# Shaping a minibinder against a TonB C-terminal domain

The surface covered by this binder was a stretch of β-strands bordered by tyrosine-rich loops, with hydrophobic and charged side chains lying close together. It belonged to the target, a TonB C-terminal domain-containing protein from Flavobacteriales.

Target sequence: MKIFIKLFILISFASCNSNNSFELCAGNTHPYYHPILKYKGGFYEIKKYFYKNYRTSHGANNSGIIRIQFQVNCLGESGNYDIETYNLEYDDSVIDRKIMKQLVDLTKELTGWIPANNEEGNAVNSHKFFAFKIIDGQLKDILPK

The starting design was a helical minibinder of 69 residues: MKEERERLKKRIKELQRELNKYESGRKKKIVVDFSREEIEEILMFLMSQPNPSESQKRVAKFLLRVLFQ

Folding the sequences together gives this model.
Amino acid sequence: MKIFIKLFILISFASCNSNNSFELCAGNTHPYYHPILKYKGGFYEIKKYFYKNYRTSHGANNSGIIRIQFQVNCLGESGNYDIETYNLEYDDSVIDRKIMKQLVDLTKELTGWIPANNEEGNAVNSHKFFAFKIIDGQLKDILPK
Amino acid sequence: MKEERERLKKRIKELQRELNKYESGRKKKIVVDFSREEIEEILMFLMSQPNPSESQKRVAKFLLRVLFQ
């Protein structure tokens, strides 16, 4: 009996360190057919959240466009983030790292995703994106509108 | 869904052709009859491509500009 207790303790410690993985569910990822991925309270709540929590940045390179694309799995978890940044003329450019980190972290902290369902009623993986316009460190606009 | 994907690919090719004419100076403006929802669908489709061509990247940047107007 003492040996079982020691093995159980070791397994418990290993389980505590595995909470950071994101996995797609089986099947296709559905990014572009319909706006079937939903959010608790509607997508307006997401925009409110970004405007409320974004902090104005006063550093260099504090204007531009940030596009964040990611996936939401059938459990409503998000992952596989891809970020592109442009200047206000839409050329590839660098933007202040603090601005990027804020927007990525705020995106990761969204927990109200309601998974899309396929035609058979089963929850599926989805693609999602946000695009942010930053002017002089201020969050001016968010896509999708 | 399959038909919708093929429709989006056709629209993307139309945008690529119009953008090429505009960038080469053969046209002074781009005029397309797309709704905002269709532009958003096309953008999401382009961004889901694993290895986008330079032409696809240019279209994506153009669509972002249009959506932010």

Every structure and every verdict on binding came from prediction, not measurement.

At the start, the binder's second helix lay across target Arg67, Gln69 and Phe129, while its third ran from target Tyr86 and Tyr90 to Leu143. Its first helix touched target Tyr33. Each variant was made by editing the best design so far, so edited residues always belong to the binder.

## 1. Leu43 and Leu64

Glutamate in place of Leu43, with proline in place of Leu64, was predicted to be strongly deleterious. Leu43 had rested on target Phe129 and Leu64 on target Tyr86 and Tyr90, but the variant could not be placed reliably. A charge at a hydrophobic contact or a proline within a helix could each have been responsible.

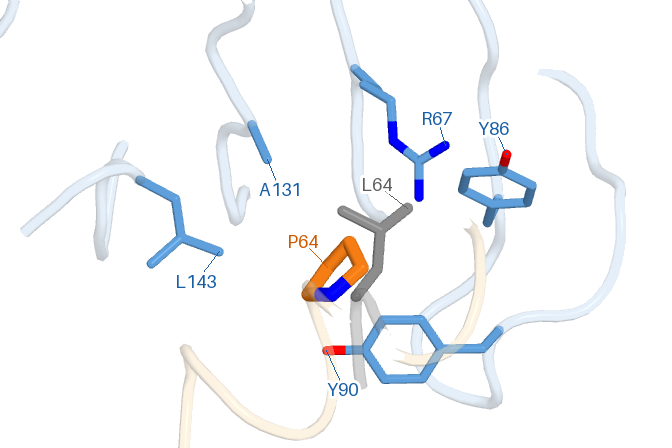
Proline in place of binder Leu64 near target Tyr86 and Tyr90, with the old side chain gray, the new one orange and target residues blue. In every panel, a dashed line is a polar contact in that particular model; the text goes by what most predictions agree on, which may be fewer bonds.

## 2. Met44

Valine in place of Met44 was predicted to be neutral and was not kept. From the second helix, methionine had touched target Tyr32 and Phe129, and valine reached Pro31 and Tyr33 as well. Touching more of the target brought no evident gain.

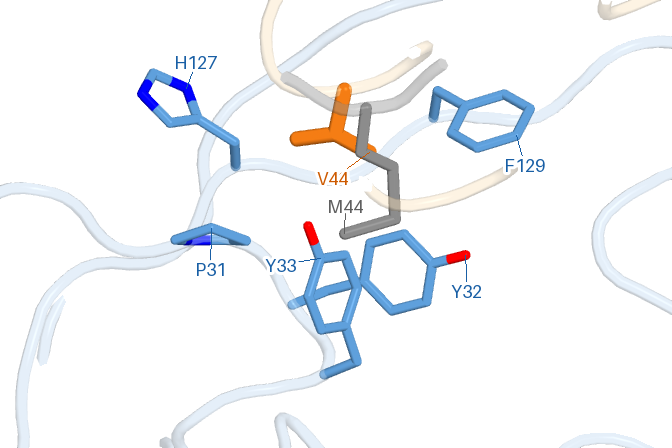
Valine in place of Met44, beside target Pro31, Tyr32, Tyr33 and Phe129.

## 3. Arg11 and Glu41

With isoleucine in place of Arg11 and methionine in place of Glu41, the modelled interface improved, and both edits were carried forward. Position 11, in the first helix, had no lasting target contact before or after. In the second helix, Glu41 had only grazed target Tyr33, whereas methionine settled against it. A nonpolar chain plausibly suited that ring, although neither edit was tested alone.

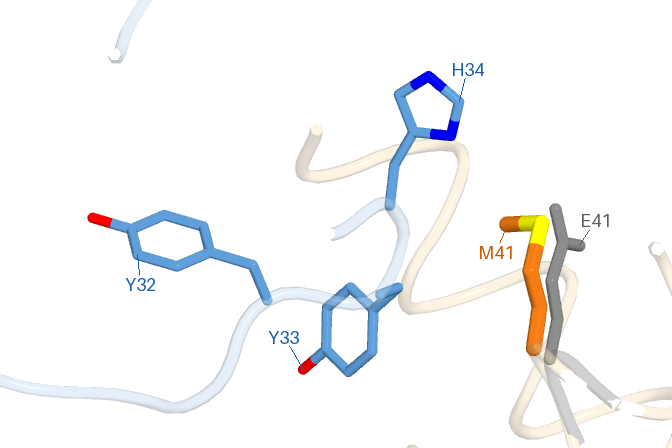
Methionine in place of Glu41, near target Tyr32, Tyr33 and His34.

## 4. Glu40 and Phe68

Alanine in place of Glu40 and proline in place of Phe68 made the modelled interface deteriorate sharply. Glu40 had leaned on target Pro144. Phe68, at the end of the third helix, had nestled among target Ile65, Tyr90, Ala131, Phe132, Lys133, Asp141 and Leu143. No dependable arrangement emerged afterwards. Losing the ring was a likely cause, though the paired edits left this open.

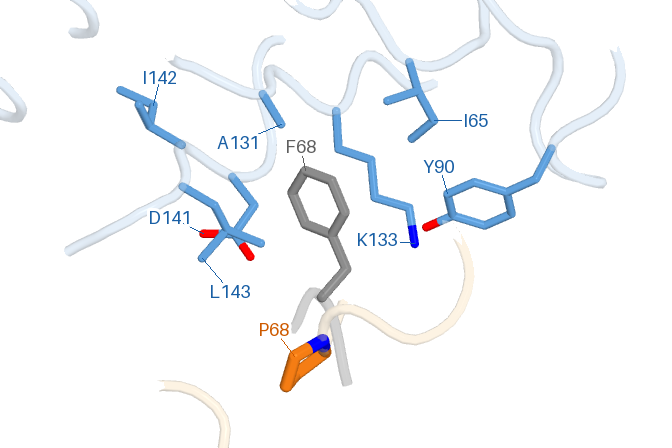
Proline in place of Phe68, among target Ile65, Tyr90, Ala131 and Leu143.

## 5. Phe68

Tryptophan in place of Phe68 was predicted to be highly deleterious. The larger ring kept most of the old neighbours and hydrogen-bonded to target Asp141, but lost target Tyr90. New hydrogen bonds from binder Glu40 to target Tyr32 and binder Ser48 to target Gln69 did not compensate. The pocket seemed to require a particular shape as well as hydrophobicity.

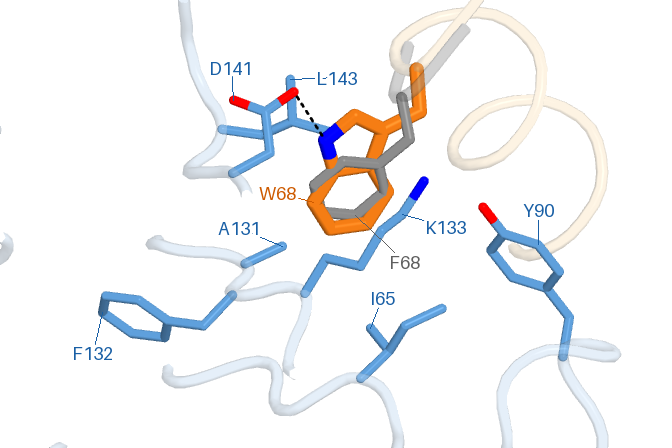
Tryptophan in place of Phe68, with target Ile65, Tyr90, Asp141 and Leu143.

## 6. Met47

Phenylalanine in place of Met47 was predicted to be beneficial and joined the best design so far. This second-helix residue stayed against target Arg67 and Phe129 but gave up its packing and backbone hydrogen bond with Gln69. Elsewhere, binder Glu40 gained a hydrogen bond to the backbone of target Lys145, and binder Met44 reached target Pro31. The gain may have come from the ring itself or from how the helix settled.

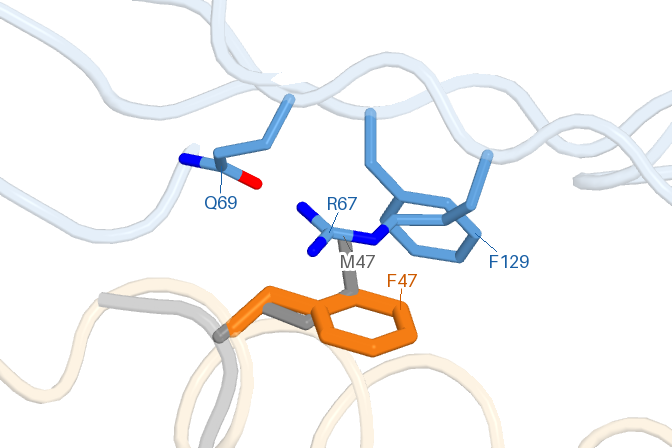
Phenylalanine in place of Met47, beside target Arg67, Gln69 and Phe129.

## 7. Leu64

With lysine in place of Leu64, the modelled interface deteriorated severely. Leucine had lain against target Tyr90, and the lysine variant found no trustworthy position on the target. The cost of partly burying a charge, with target Arg67 nearby, was a plausible reason.

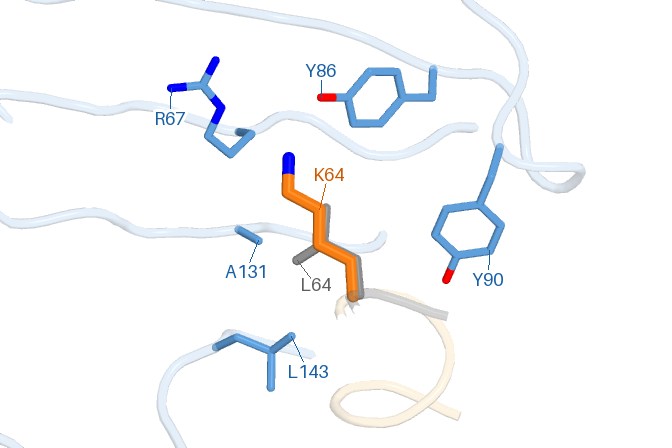
Lysine in place of Leu64, laid onto the earlier design's pose near target Arg67, Tyr86 and Tyr90.

## 8. Leu64

Tyrosine in place of Leu64 was predicted to be strongly deleterious. It extended leucine's contact with target Tyr90 to Tyr86 and Ala131, but binder Phe68 lost target Phe132, and binder Met44 lost target Pro31. The bulkier ring may have pushed other side chains out of position.

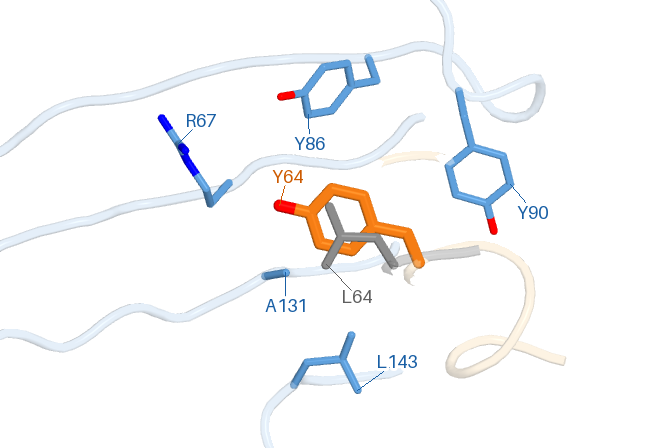
Tyrosine in place of Leu64, among target Tyr86, Tyr90 and Ala131.

## 9. Phe47 and Phe68

Tyrosine in place of Phe47, together with lysine in place of Phe68, caused a large deterioration of the modelled interface. Phe47 had covered target Arg67 and Phe129, and Phe68 had filled its pocket, but the new complex was too uncertain to read. Lysine in a largely hydrophobic site was the likelier cause, although this variant did not isolate it.

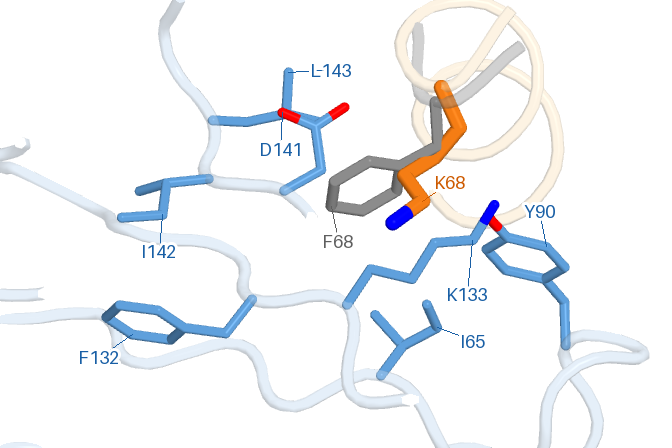
Lysine in place of Phe68, laid onto the earlier design's pose among target Ile65, Tyr90, Lys133 and Asp141.

## 10. Phe68

Glutamate in place of Phe68 was predicted to be deleterious. It formed a salt bridge with target Lys133, a hydrogen bond to Tyr90 and a backbone hydrogen bond with Lys145, but abandoned neighbours including target Ile65, Ala131 and Leu143. Binder Arg36 and Glu40 also lost contacts with target Lys145. Charge pairing apparently repaid only part of the lost packing.

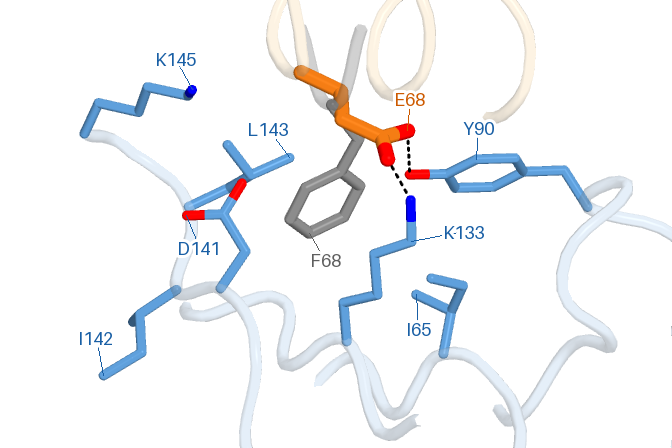
Glutamate in place of Phe68, with target Tyr90, Lys133 and Lys145.

## 11. Phe68

Given threonine in place of Phe68, the modelled interface deteriorated greatly. Threonine touched target Tyr90 and Leu143, with a hydrogen bond to the former and a backbone hydrogen bond with target Lys133. It no longer reached target Ile65, Ala131 or Phe132, and was probably too small for the pocket.

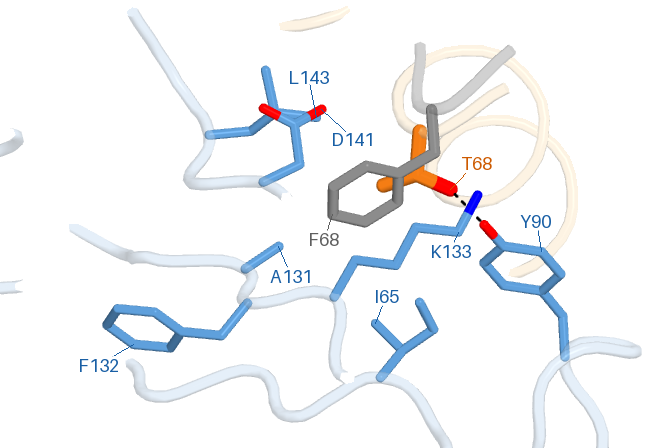
Threonine in place of Phe68, among target Ile65, Tyr90, Lys133 and Leu143.

## 12. Met44 and Phe47

Tyrosine in place of both Met44 and Phe47 was predicted to be neutral, and neither edit was retained. Tyr44 left target Pro31, Tyr32, Tyr33 and His127, kept Lys128 and Phe129, and added a hydrogen bond to Lys128 and contact with Pro144. Tyr47 lay on target Arg67 and Phe129 as phenylalanine had. Gains and losses may have balanced.

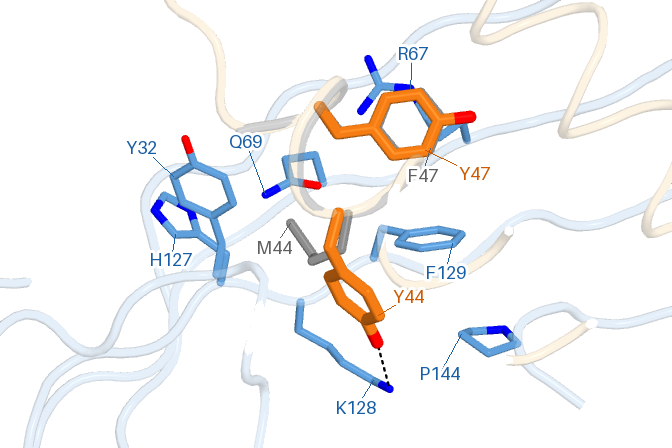
Tyrosines in place of Met44 and Phe47, near target Arg67, Lys128, Phe129 and Pro144.

## 13. Phe47

Glutamine in place of Phe47 left the modelled interface about as good as before, so phenylalanine stayed. Glutamine lost target Phe129 but hydrogen-bonded to Arg67 and touched Gln69, while contacts shifted along the second helix. Polar interactions could apparently stand in for aromatic packing here.

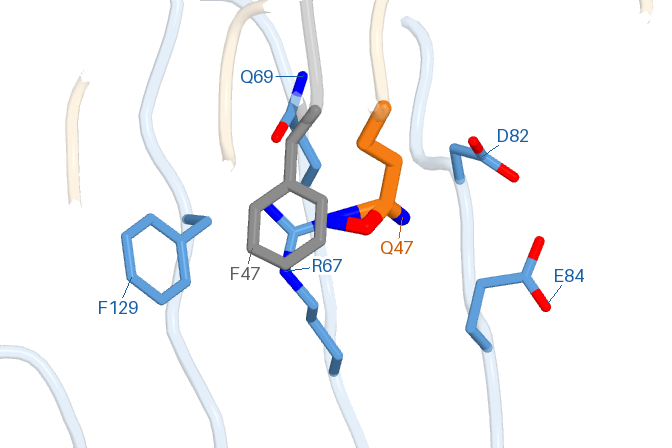
Glutamine in place of Phe47, beside target Arg67, Gln69 and Phe129.

## 14. Leu8 and Ser48

For tyrosine in place of Leu8 and threonine in place of Ser48, the prediction was neutral, and both were dropped. Leu8, in the first helix, had brushed target Tyr33, whereas tyrosine found no stable partner. Threonine preserved serine's contact with target His127. Binder Glu40 lost its hydrogen bond to target Lys145 without evident net cost.

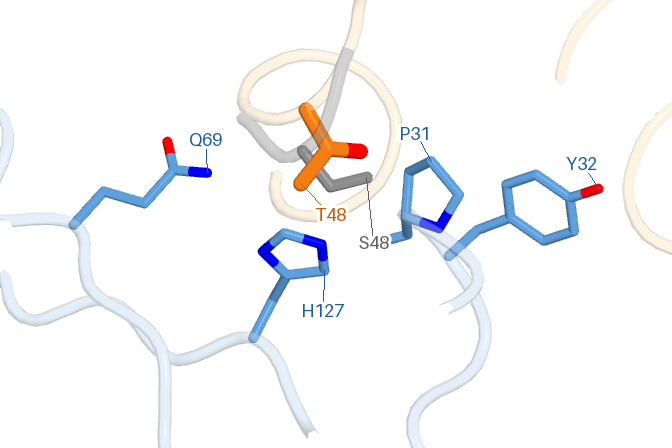
Threonine in place of Ser48, near target Pro31, Tyr32, Gln69 and His127.

## 15. Met44

Glutamine in place of Met44 improved the modelled interface and was carried forward. It kept target Pro31 and Phe129 but shed Tyr32, Tyr33, His127 and Lys128, while binder Met41 came away from target Tyr33. These contacts did not explain the gain.

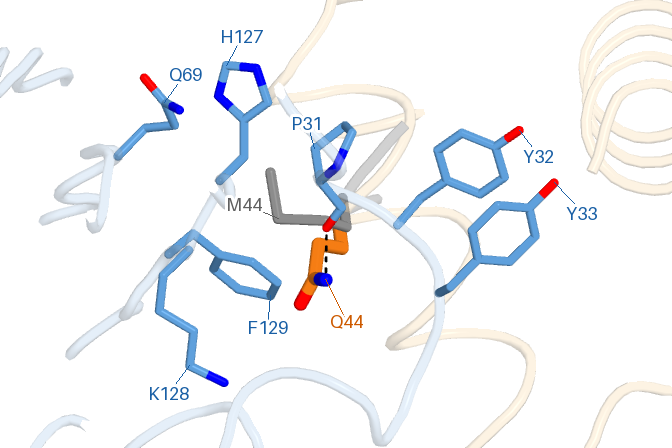
Glutamine in place of Met44, with target Pro31, Tyr32, His127 and Phe129.

## 16. Glu40 and Gln44

Glutamine in place of Glu40 and leucine in place of Gln44 were together predicted to be neutral and were not adopted. Gln40 preserved the contact with target Pro144 and the hydrogen bond to the Lys145 backbone, neither of which needs a charge. Leu44 kept target Phe129 and traded Pro31 for Tyr32, His127 and Lys128, while binder Met41 returned to target Tyr33.

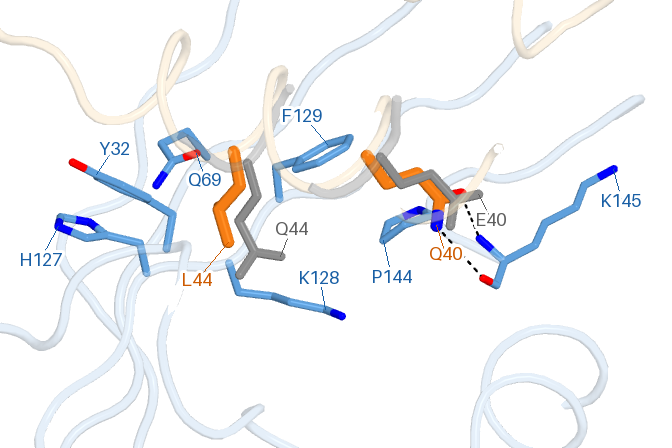
Leucine in place of Gln44 and glutamine in place of Glu40, near target Tyr32, Phe129, Pro144 and Lys145.

## The final design and what the target wants

The best design overall was variant 15, which carried Ile11, Met41, Gln44 and Phe47. Its interface was predicted with confidence and was greatly improved over the start.

Final sequence: MKEERERLKKIIKELQRELNKYESGRKKKIVVDFSREEIEMILQFLFSQPNPSESQKRVAKFLLRVLFQ

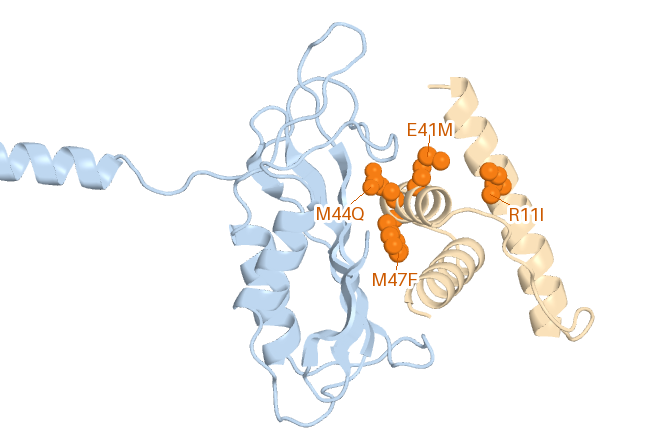
The whole final complex, with the target pale blue, the binder pale orange and side chains that differ from the start as orange spheres.

The predictions favored a closely fitting hydrophobic pair on the binder's third helix: Phe68 in the pocket lined by target Ile65, Tyr90, Ala131 and Leu143, and Leu64 against target Tyr86 and Tyr90. Every replacement tried there was disfavored, including larger rings, charges and, at position 68, a small polar side chain, even when hydrogen bonds were gained. Proline also fared badly, though it was tried only alongside other edits.

Over target Arg67 and Phe129, the predictions allowed the second helix more freedom. They favored phenylalanine over methionine at binder position 47, with glutamine doing about as well as the ring. At position 44 they favored glutamine over methionine, although leucine paired with Gln40 matched it, so polarity was not clearly required. Ile11 and Met41 were favored as a pair. Overall, the predictions favored preserving Leu64 and Phe68 while tuning the second helix, and a longer set of contacts was no assurance of improvement.